# Fitting an antibody to a winged helix-turn-helix regulator

A surface that mixes exposed hydrocarbon with charged groups poses a double problem: a binder must cover the nonpolar patches while supplying partners for the polar atoms it takes away from water. The site considered here, on a winged helix-turn-helix transcriptional regulator from Actinomycetes, was of this kind. It combined largely polar helical surfaces with a wing of two strands and a connecting loop, rich in aliphatic residues and prolines and flanked by arginines.

Target sequence: MALLALGEGRYRFNALRRRIDGVSERMLSQTLQTLERDGMLTREVLTAIPPRVEYSLTPLGARVAEQLRGLADLLEASVPELQTARDTHERDRG

Starting antibody Fv: VH: QVQLVQSGAEVKKPGSSVKVSCKASGYTYTNNFAHWVRQAPGQGLEWIGWIFIDWGQTEYNEKFKGKATITADESTNTAYMELSSLRSEDTAVYYCARNSEATDDIYWGQGTLVTVSS VL: DIQMTQSPSTLSASVGDRVTITCRSSQSLLDSDGDNLLEWYQQKPGKAPKLLIYKADTLYSGVPARFSGSGSGTEFTLTISSLQPDDFATYYCFQAYSYPLTFGQGTKVEVK

This is the structural model for those sequences.
Amino acid sequence: MALLALGEGRYRFNALRRRIDGVSERMLSQTLQTLERDGMLTREVLTAIPPRVEYSLTPLGARVAEQLRGLADLLEASVPELQTARDTHERDRG
Amino acid sequence: QVQLVQSGAEVKKPGSSVKVSCKASGYTYTNNFAHWVRQAPGQGLEWIGWIFIDWGQTEYNEKFKGKATITADESTNTAYMELSSLRSEDTAVYYCARNSEATDDIYWGQGTLVTVSS
Amino acid sequence: DIQMTQSPSTLSASVGDRVTITCRSSQSLLDSDGDNLLEWYQQKPGKAPKLLIYKADTLYSGVPARFSGSGSGTEFTLTISSLQPDDFATYYCFQAYSYPLTFGQGTKVEVK
């Protein structure tokens, strides 16, 4: 979810947290740390009051996010076909 | 209540080093920074650098690269600044400050006088 | 580097006076969000700086309402509407727009 959101553009921490339903502050911080370690994320820091930290994807992160978007779109577009296949399977077993 | 307590005054010889500490109590914010600022006697304020404590990321005023090294120990809620190759020009009061993405608040330590004399 | 120039360097004033201090930056401090990343600090001898104003015009929590900030871009003003005995101090502007972060040279407000 964080990678997909960051594919839309740069985010401040609290904006990203609001963009991702149900994520705690601690969970988001840990996720961003992992993405940075994996080379998918950068931080731009300007220490004003309050500090401004903006998160954005590296070129690698952007490529990964694009593939994840494609997969998510395929799954969403396939919901009717998936439901039909499940309905057919349940009838044939019955 | 938040309180920042810095280590005590130091008197040092030229060529030596000093490590100043800044311990926070009551500080529970995440995504937080420790800043170091100095003030030479009779002079204005000068920003040295900061550490983004959660990540270990630092930013330095170019003037102090090679002179100052900023670190932190998250488990003890303490930030540090080490000054190397001390010269008389490094005589100053050194302040720490803490702030966080989570709030508009900023907290200051009481200052640490470092005196470099032969 | 962004140079921050305050005027005057020293100001003599009496309790009750309206005091105005200016700060000029060598570059605009207005960011892409429309915020001016300019802060005002008060400092008394032997004490740490105390934040008064951030984002050029936002009063910090706990600071008396007689303090106000204004300005945008490259020119900024700190105003004390009616000087009190507690306000004799040195005042610094500070830019948080680009590295290295820099202070003005200070303005000492002293008793007349």

Residues are numbered sequentially along each chain, not by an antibody scheme. Binder residues carry the prefix VH or VL, and those without a prefix belong to the target. All structures, and whether each change helped or hurt binding, were computed and not checked by experiment.

In the starting model, VH Phe33, VH Trp50 and VH Phe52 lay against the wing around Val45, while VH Trp55 reached Leu32, Gln33, Glu36 and Arg43. The VL chain met Ile49 in the wing loop and paired aspartates with Arg12 and Arg52.

## Step 1. VL position 96

Serine was put in place of VL Ala96, a CDR-L3 residue that rested against Ala48. The change was predicted to be tolerated, with no advantage, and was not kept. The serine contacted Ile49 and hydrogen-bonded to its backbone, but VH contacts with Thr47 disappeared, so gains and losses may have cancelled.

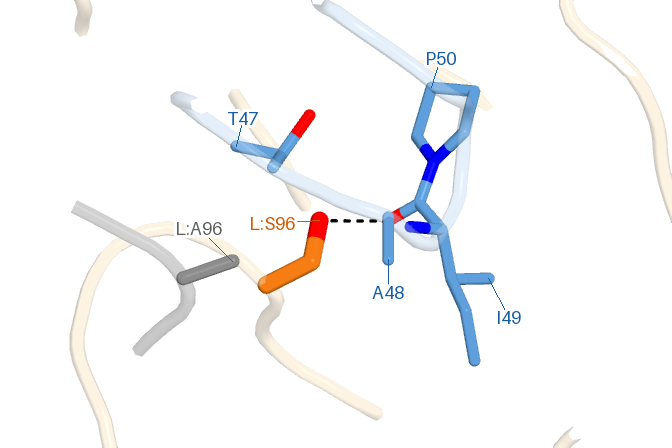
Serine (orange) in place of VL Ala96 (gray), with target residues Thr47 to Pro50 in blue. Throughout, dashed lines are the polar contacts of just the one model drawn; the text goes by what most predictions agree on, which may be fewer bonds.

## Step 2. VL positions 31, 35 and 39

CDR-L1 received lysine in place of VL Asp31, glutamate in place of VL Asp35 and methionine in place of VL Glu39. VL Asp31 had formed a salt bridge with Arg52, VL Asp35 had no stable partner, and VL Glu39 had touched Ile49. Predicted binding stayed about level, and the changes were set aside. In a shifted pose, the methionine still met Ile49 and the lysine only grazed Thr47. The salt bridge from VL Asp31 was apparently dispensable here.

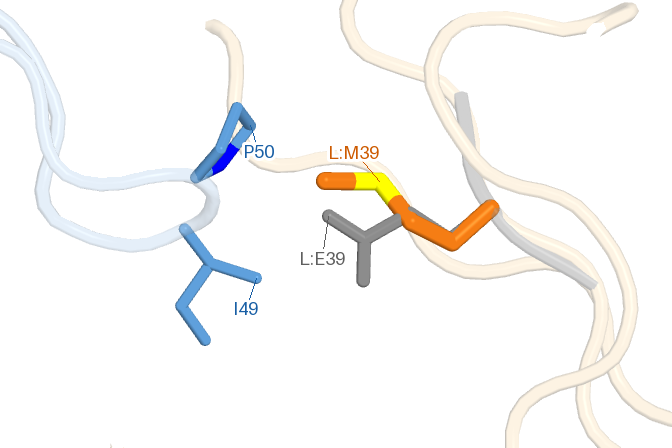
Methionine in place of VL Glu39 near Ile49 and Pro50, with the old binder laid onto the new pose.

## Step 3. VL position 101

Phenylalanine was tried in place of VL Leu101, which had only brushed Thr47. It was predicted to be tolerated without benefit, so leucine stayed. The ring lay against Ile49, and the binder moved, gaining hydrogen bonds from VH Asn31 to Ser29 and Tyr55. Lost VH contacts with Thr47 plausibly offset these.

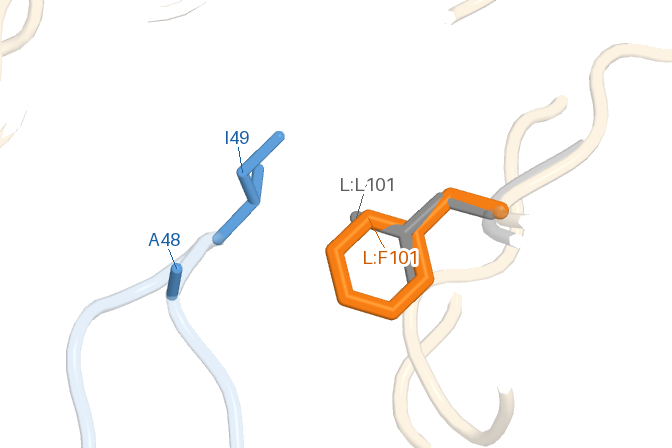
Phenylalanine in place of VL Leu101 near Ala48 and Ile49, with the old binder superimposed on the new pose.

## Step 4. VH position 30

Arginine went in place of VH Thr30, which had hydrogen-bonded to Glu25. The predicted effect was neutral, and threonine was retained. Despite its complementary charge, the arginine found no lasting partner, perhaps because a long, flexible side chain is costly to fix in one position.

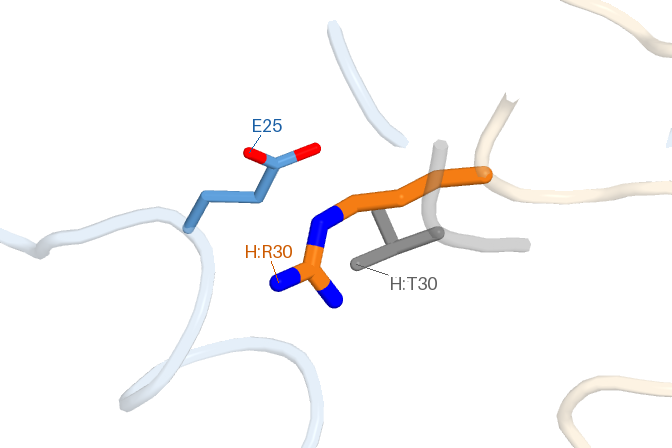
Arginine in place of VH Thr30, shown with Glu25.

## Step 5. VL positions 54 and 101

This step combined phenylalanine in place of VL Tyr54, a framework residue touching Ile49, with threonine in place of VL Leu101, at the edge of Thr47. The pair was predicted to be tolerated but was not adopted. Neither new residue held a contact. The binder shifted, gaining contacts with Glu25, Arg26 and Ser29, which may have compensated for losses at Thr47.

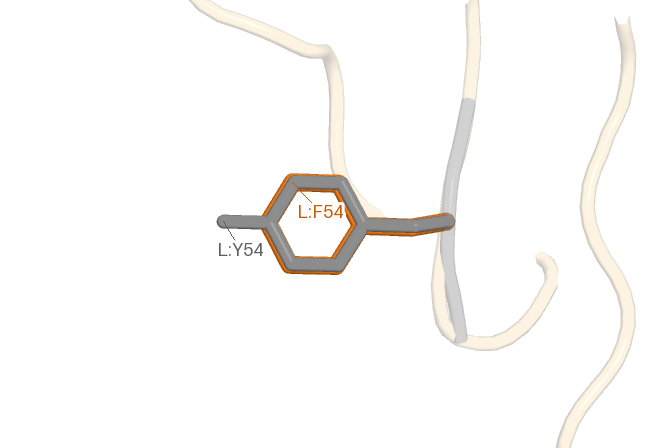
Phenylalanine in place of VL Tyr54, with the old binder laid onto the new pose and no target residue near enough to draw.

## Step 6. VH position 52

Tryptophan was introduced in place of VH Phe52, whose ring covered Val45 and Val53. The change was predicted to be damaging and was discarded. The indole kept those valine contacts and added Arg43, while VH Glu101 lost Pro51. The contacts alone did not explain the decline, although the larger ring may have fitted less comfortably.

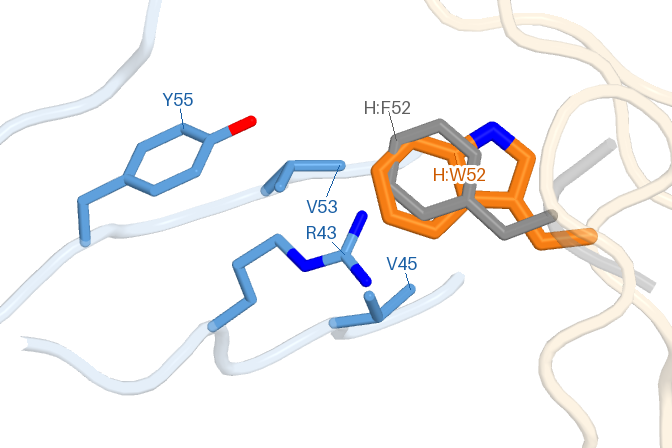
Tryptophan in place of VH Phe52, with Arg43, Val45, Val53 and Tyr55.

## Step 7. VH positions 30 and 31, VL position 54

Leucine went in place of VH Thr30, aspartate in place of VH Asn31 and tryptophan in place of VL Tyr54. The threonine had bonded to Glu25, the asparagine had grazed Phe13, Glu25 and Ser29, and the tyrosine had met Ile49. Predicted to be damaging, the set was dropped. No reliable pose emerged, so repulsion between the aspartate and Glu25 remained only a conjecture.

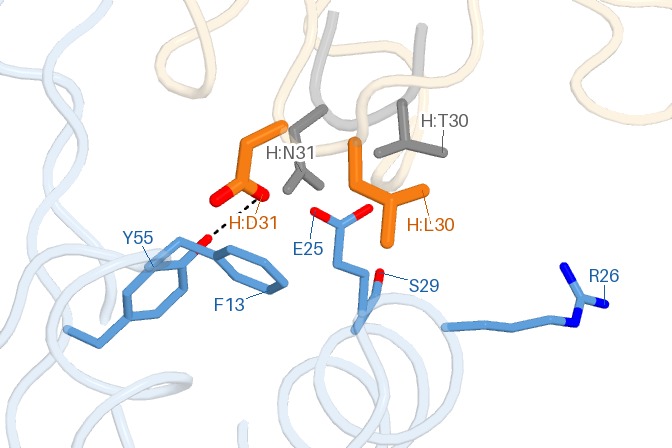
Leucine in place of VH Thr30 and aspartate in place of VH Asn31, with Phe13, Glu25, Arg26 and Ser29.

## Step 8. VL positions 96 and 99

Serines were put in place of VL Ala96, which touched Ala48, and VL Tyr99, which lay on Val45 and Leu46 and bonded to the Val45 backbone. The prediction was essentially unchanged, and neither was kept. VL Ser96 again bonded to the Ile49 backbone, whereas VL Ser99 made no stable contact. That bond, and new VH contacts in a shifted pose, may have made up for the missing ring.

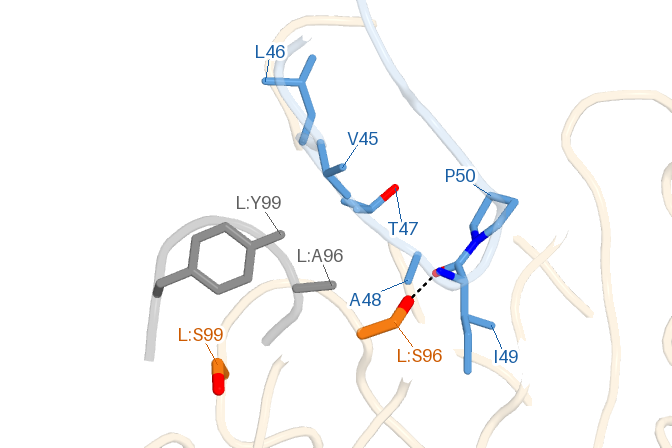
Serines in place of VL Ala96 and VL Tyr99, with Val45 to Pro50.

## Step 9. VH positions 33, 99 and 100

Tryptophans went in place of VH Phe33 and VH Asn99, and threonine in place of VH Ser100. The phenylalanine had contacted Val45, Thr47, Pro51 and Val53. The asparagine had bonded to the Ala48 backbone and touched Pro51, and the serine had skimmed Pro50 and Pro51. The combination was predicted to be severely damaging and was rejected. The complex could not be modelled with confidence. The bulky indoles may have crowded the wing, but no single change could be blamed.

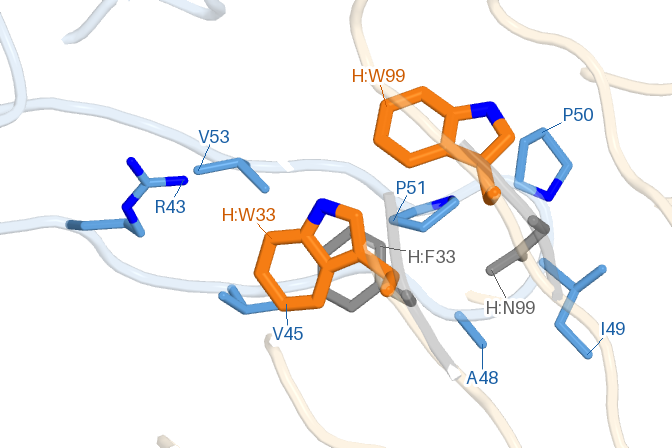
Tryptophans in place of VH Phe33 and VH Asn99, with Val45, Ala48, Pro51 and Val53.

## Step 10. VH positions 101 and 104

CDR-H3 received asparagine in place of VH Glu101, which lay against Pro51 and Val53, and methionine in place of VH Asp104, which lightly touched Ile49 and Pro50. A large loss of binding was predicted, and both acids were retained. No dependable pose was available to explain it, though removing negative charge near an arginine-bearing surface may have contributed.

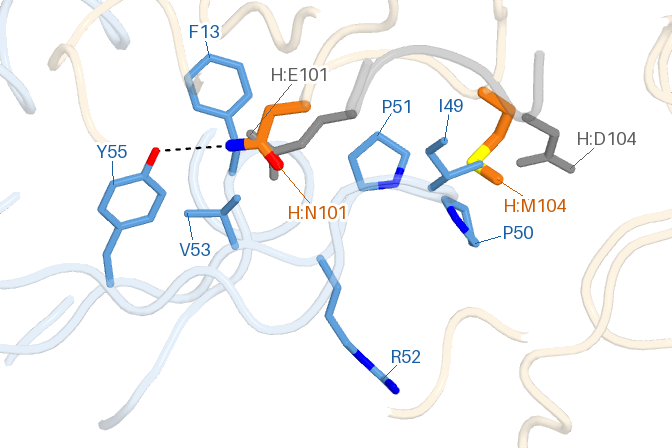
Asparagine in place of VH Glu101 and methionine in place of VH Asp104, with Phe13, Ile49 to Val53, and Tyr55.

## Step 11. VL position 35

Asparagine was tried in place of VL Asp35, which had no persistent target contact. This was predicted to be tolerated, leaving the starting Fv as the best design so far. The amide also found no partner, suggesting that the position mattered little.

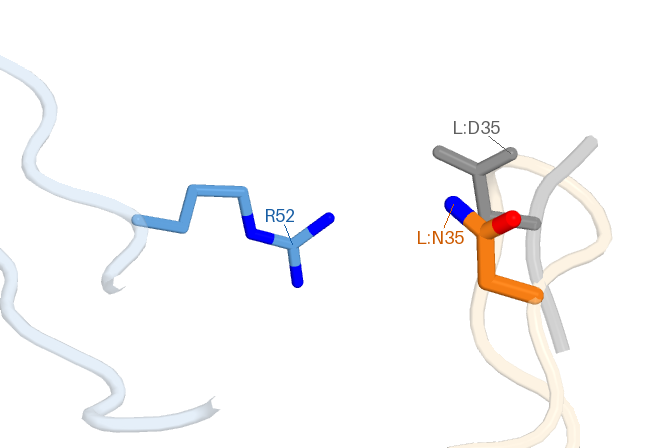
Asparagine in place of VL Asp35, shown with Arg52.

## Step 12. VH position 54, VL position 101

Tyrosines were put in place of VH Asp54 and VL Leu101, which had barely reached Gln33 and Thr47, respectively. The pair was predicted to be advantageous and gave the new best design so far. In a shifted pose, VH Tyr54 lay on Ser29 and Gln33 and hydrogen-bonded to the latter. VL Tyr101 touched Ile49 and bonded to Thr47 and the Ala48 backbone.

Tyrosine offers both a broad ring and a hydroxyl, which probably suited these partly polar surfaces. The phenylalanine of step 3 had reached Ile49 without such bonds. Neither tyrosine was tested alone, however, so the credit belonged to the pair.

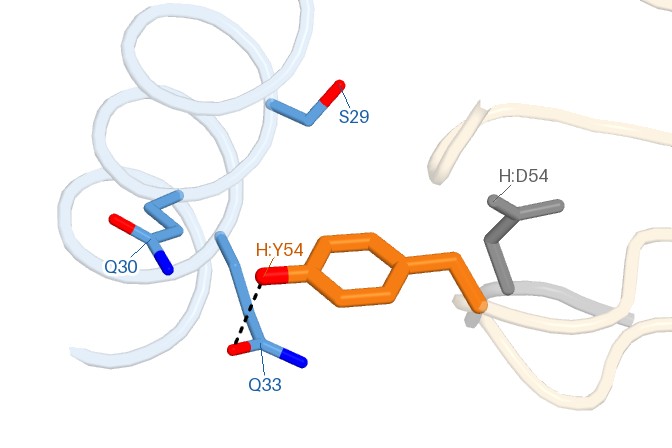
Tyrosine in place of VH Asp54, with Ser29, Gln30 and Gln33.

## Step 13. VH position 30

Valine went in place of VH Thr30, which now touched Ser29 and bonded to Glu25 through its own backbone. The change, predicted to be advantageous, was carried forward. Valine preserved the backbone bond and nestled against Glu25 and Arg26, while framework residue VH Glu74 gained a salt bridge to Arg26. With the threonine hydroxyl no longer engaging Glu25, a methyl group probably better suited the hydrocarbon stems of these charged residues.

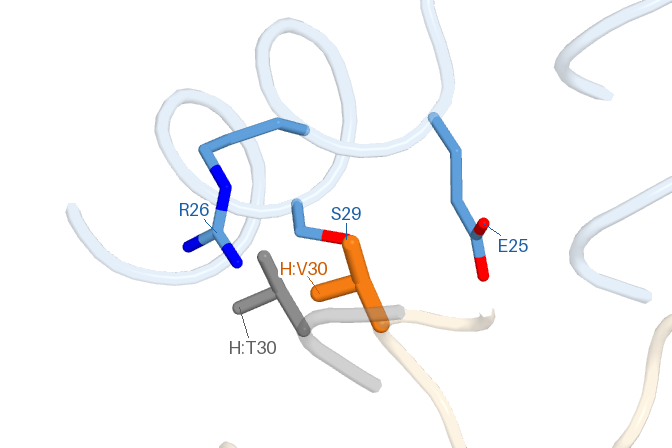
Valine in place of VH Thr30, with Glu25, Arg26 and Ser29.

## Step 14. VH positions 52 and 54, VL position 39

The changes were isoleucine in place of VH Phe52, alanine in place of VH Tyr54 and valine in place of VL Glu39. The phenylalanine had covered Val45 and Val53, the tyrosine had engaged Ser29 and Gln33, and the glutamate had grazed Ile49 and Pro50. Together they were predicted to be strongly damaging and were discarded. Each new residue made only glancing contact, so lost aromatic packing was a likely cause.

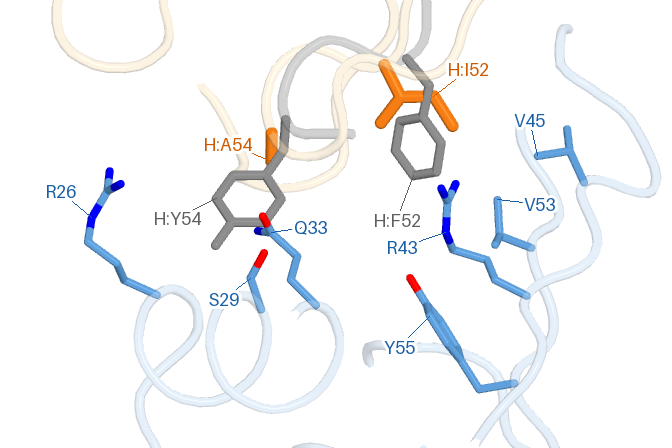
Alanine in place of VH Tyr54 and isoleucine in place of VH Phe52, with Ser29, Gln33, Val45 and Val53.

## Step 15. VH position 54, VL position 33

Aspartate returned in place of VH Tyr54, the partner of Ser29 and Gln33, and asparagine went in place of VL Asp33, which formed salt bridges with Arg12 and Arg52. Predicted binding fell sharply, and neither was kept. VH Asp54 made only a backbone hydrogen bond with Gln33, and VL Asn33 scarcely reached Arg52. The missing ring, the missing charge or both could have been responsible.

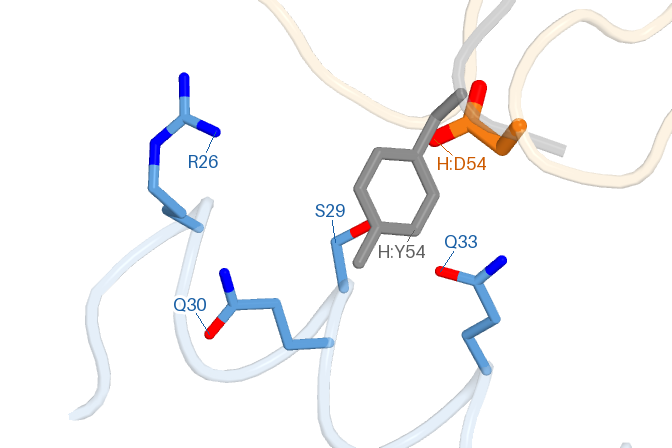
Aspartate in place of VH Tyr54, with Arg26, Ser29, Gln30 and Gln33.

## Step 16. VH position 101, VL position 96

Leucines were put in place of VH Glu101 and VL Ala96. The glutamate had touched Val53 and bonded to Tyr55 and, through its backbone, to Asn14. The alanine had touched Ile49 and made a backbone bond to Thr47. The pair was predicted to be highly damaging and was dropped. VH Leu101 contacted Phe13, Pro51 and Val53 but could not bond to Tyr55. VL Leu96 still met Ile49, yet both it and VL Tyr101 lacked the earlier bonds to Thr47. Added nonpolar contact apparently did not repay the lost polar interactions.

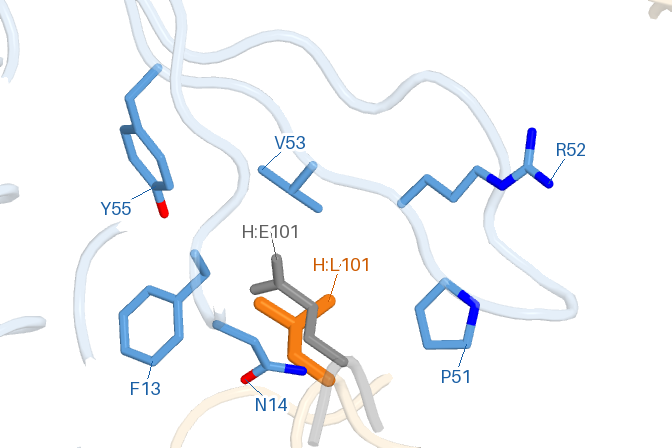
Leucine in place of VH Glu101, with Phe13, Asn14, Pro51, Val53 and Tyr55.

## Step 17. VH position 32, VL positions 32 and 96

Glutamine went in place of VH Asn32, which had no stable contact, and aspartate in place of VL Ser32, which brushed Arg52. Serine also went in place of VL Ala96, the neighbor of Thr47 and Ile49. The combination was predicted to be advantageous and was adopted. VL Asp32 formed a salt bridge with Arg52, VL Ser96 added a bond to the Ile49 backbone while keeping the alanine's contacts, and VH Gln32 remained unengaged. The salt bridge was an attractive explanation, since the serine had been neutral earlier, but the background had changed and the contributions were not separated.

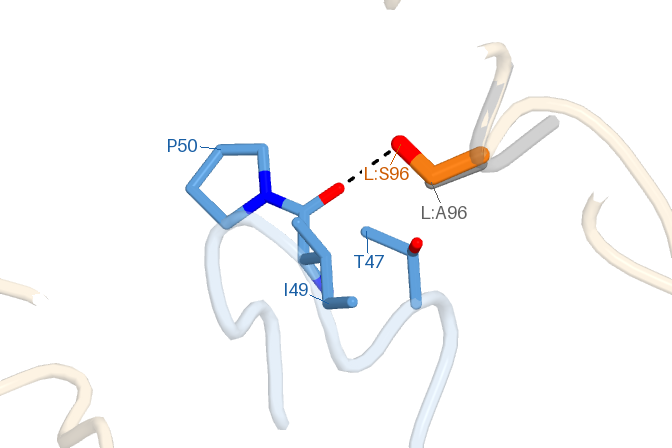
Serine in place of VL Ala96, with Thr47, Ile49 and Pro50.

## The resulting design and the preferences of the site

Step 17 gave the best design overall, with a confidently modelled interface and predicted binding far better than at the start. It carried VH Val30, VH Gln32, VH Tyr54, VL Asp32, VL Ser96 and VL Tyr101.

Final sequence: VH: QVQLVQSGAEVKKPGSSVKVSCKASGYTYVNQFAHWVRQAPGQGLEWIGWIFIYWGQTEYNEKFKGKATITADESTNTAYMELSSLRSEDTAVYYCARNSEATDDIYWGQGTLVTVSS VL: DIQMTQSPSTLSASVGDRVTITCRSSQSLLDDDGDNLLEWYQQKPGKAPKLLIYKADTLYSGVPARFSGSGSGTEFTLTISSLQPDDFATYYCFQSYSYPYTFGQGTKVEVK

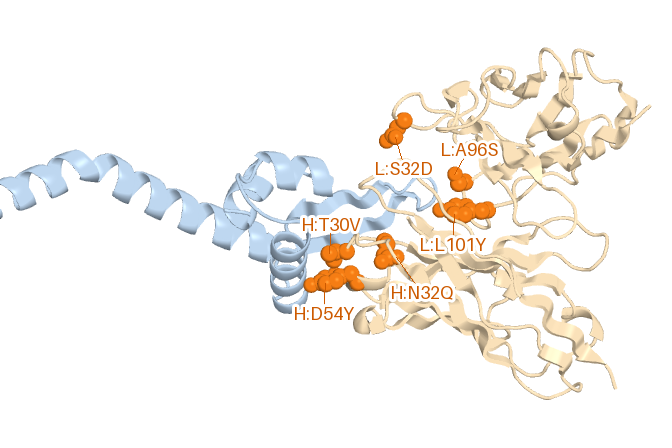
The whole final complex, with the target pale blue, the binder pale orange and side chains that differ from the start as orange spheres.

The predictions favored an aromatic core, with VH Phe33, VH Trp50 and VH Phe52 on the wing and VH Tyr54 and VH Trp55 on the helix around Gln33. A compact nonpolar residue, VH Val30, suited Glu25 and Arg26 in the later pose. Around the wing loop, the favored side chains combined packing with hydrogen bonds to the target backbone, as VH Asn99, VL Ser96 and VL Tyr101 did. Acids met the surrounding arginines: VL Asp32 and VL Asp33 at Arg52, VH Glu101 at Arg12 and VH Glu74 at Arg26.

The predictions argued against tryptophan at VH position 52. On the less specific evidence of combined changes, they also disfavored tryptophans at VH positions 33 and 99, smaller nonaromatic residues at VH positions 52 and 54, aspartate at VH position 31, leucine at VL position 96, and removal of the charge from VH Glu101 or VL Asp33. Overall, they favored rings sized to the surface, with hydrogen-bonding groups and negative charge where the target offered partners.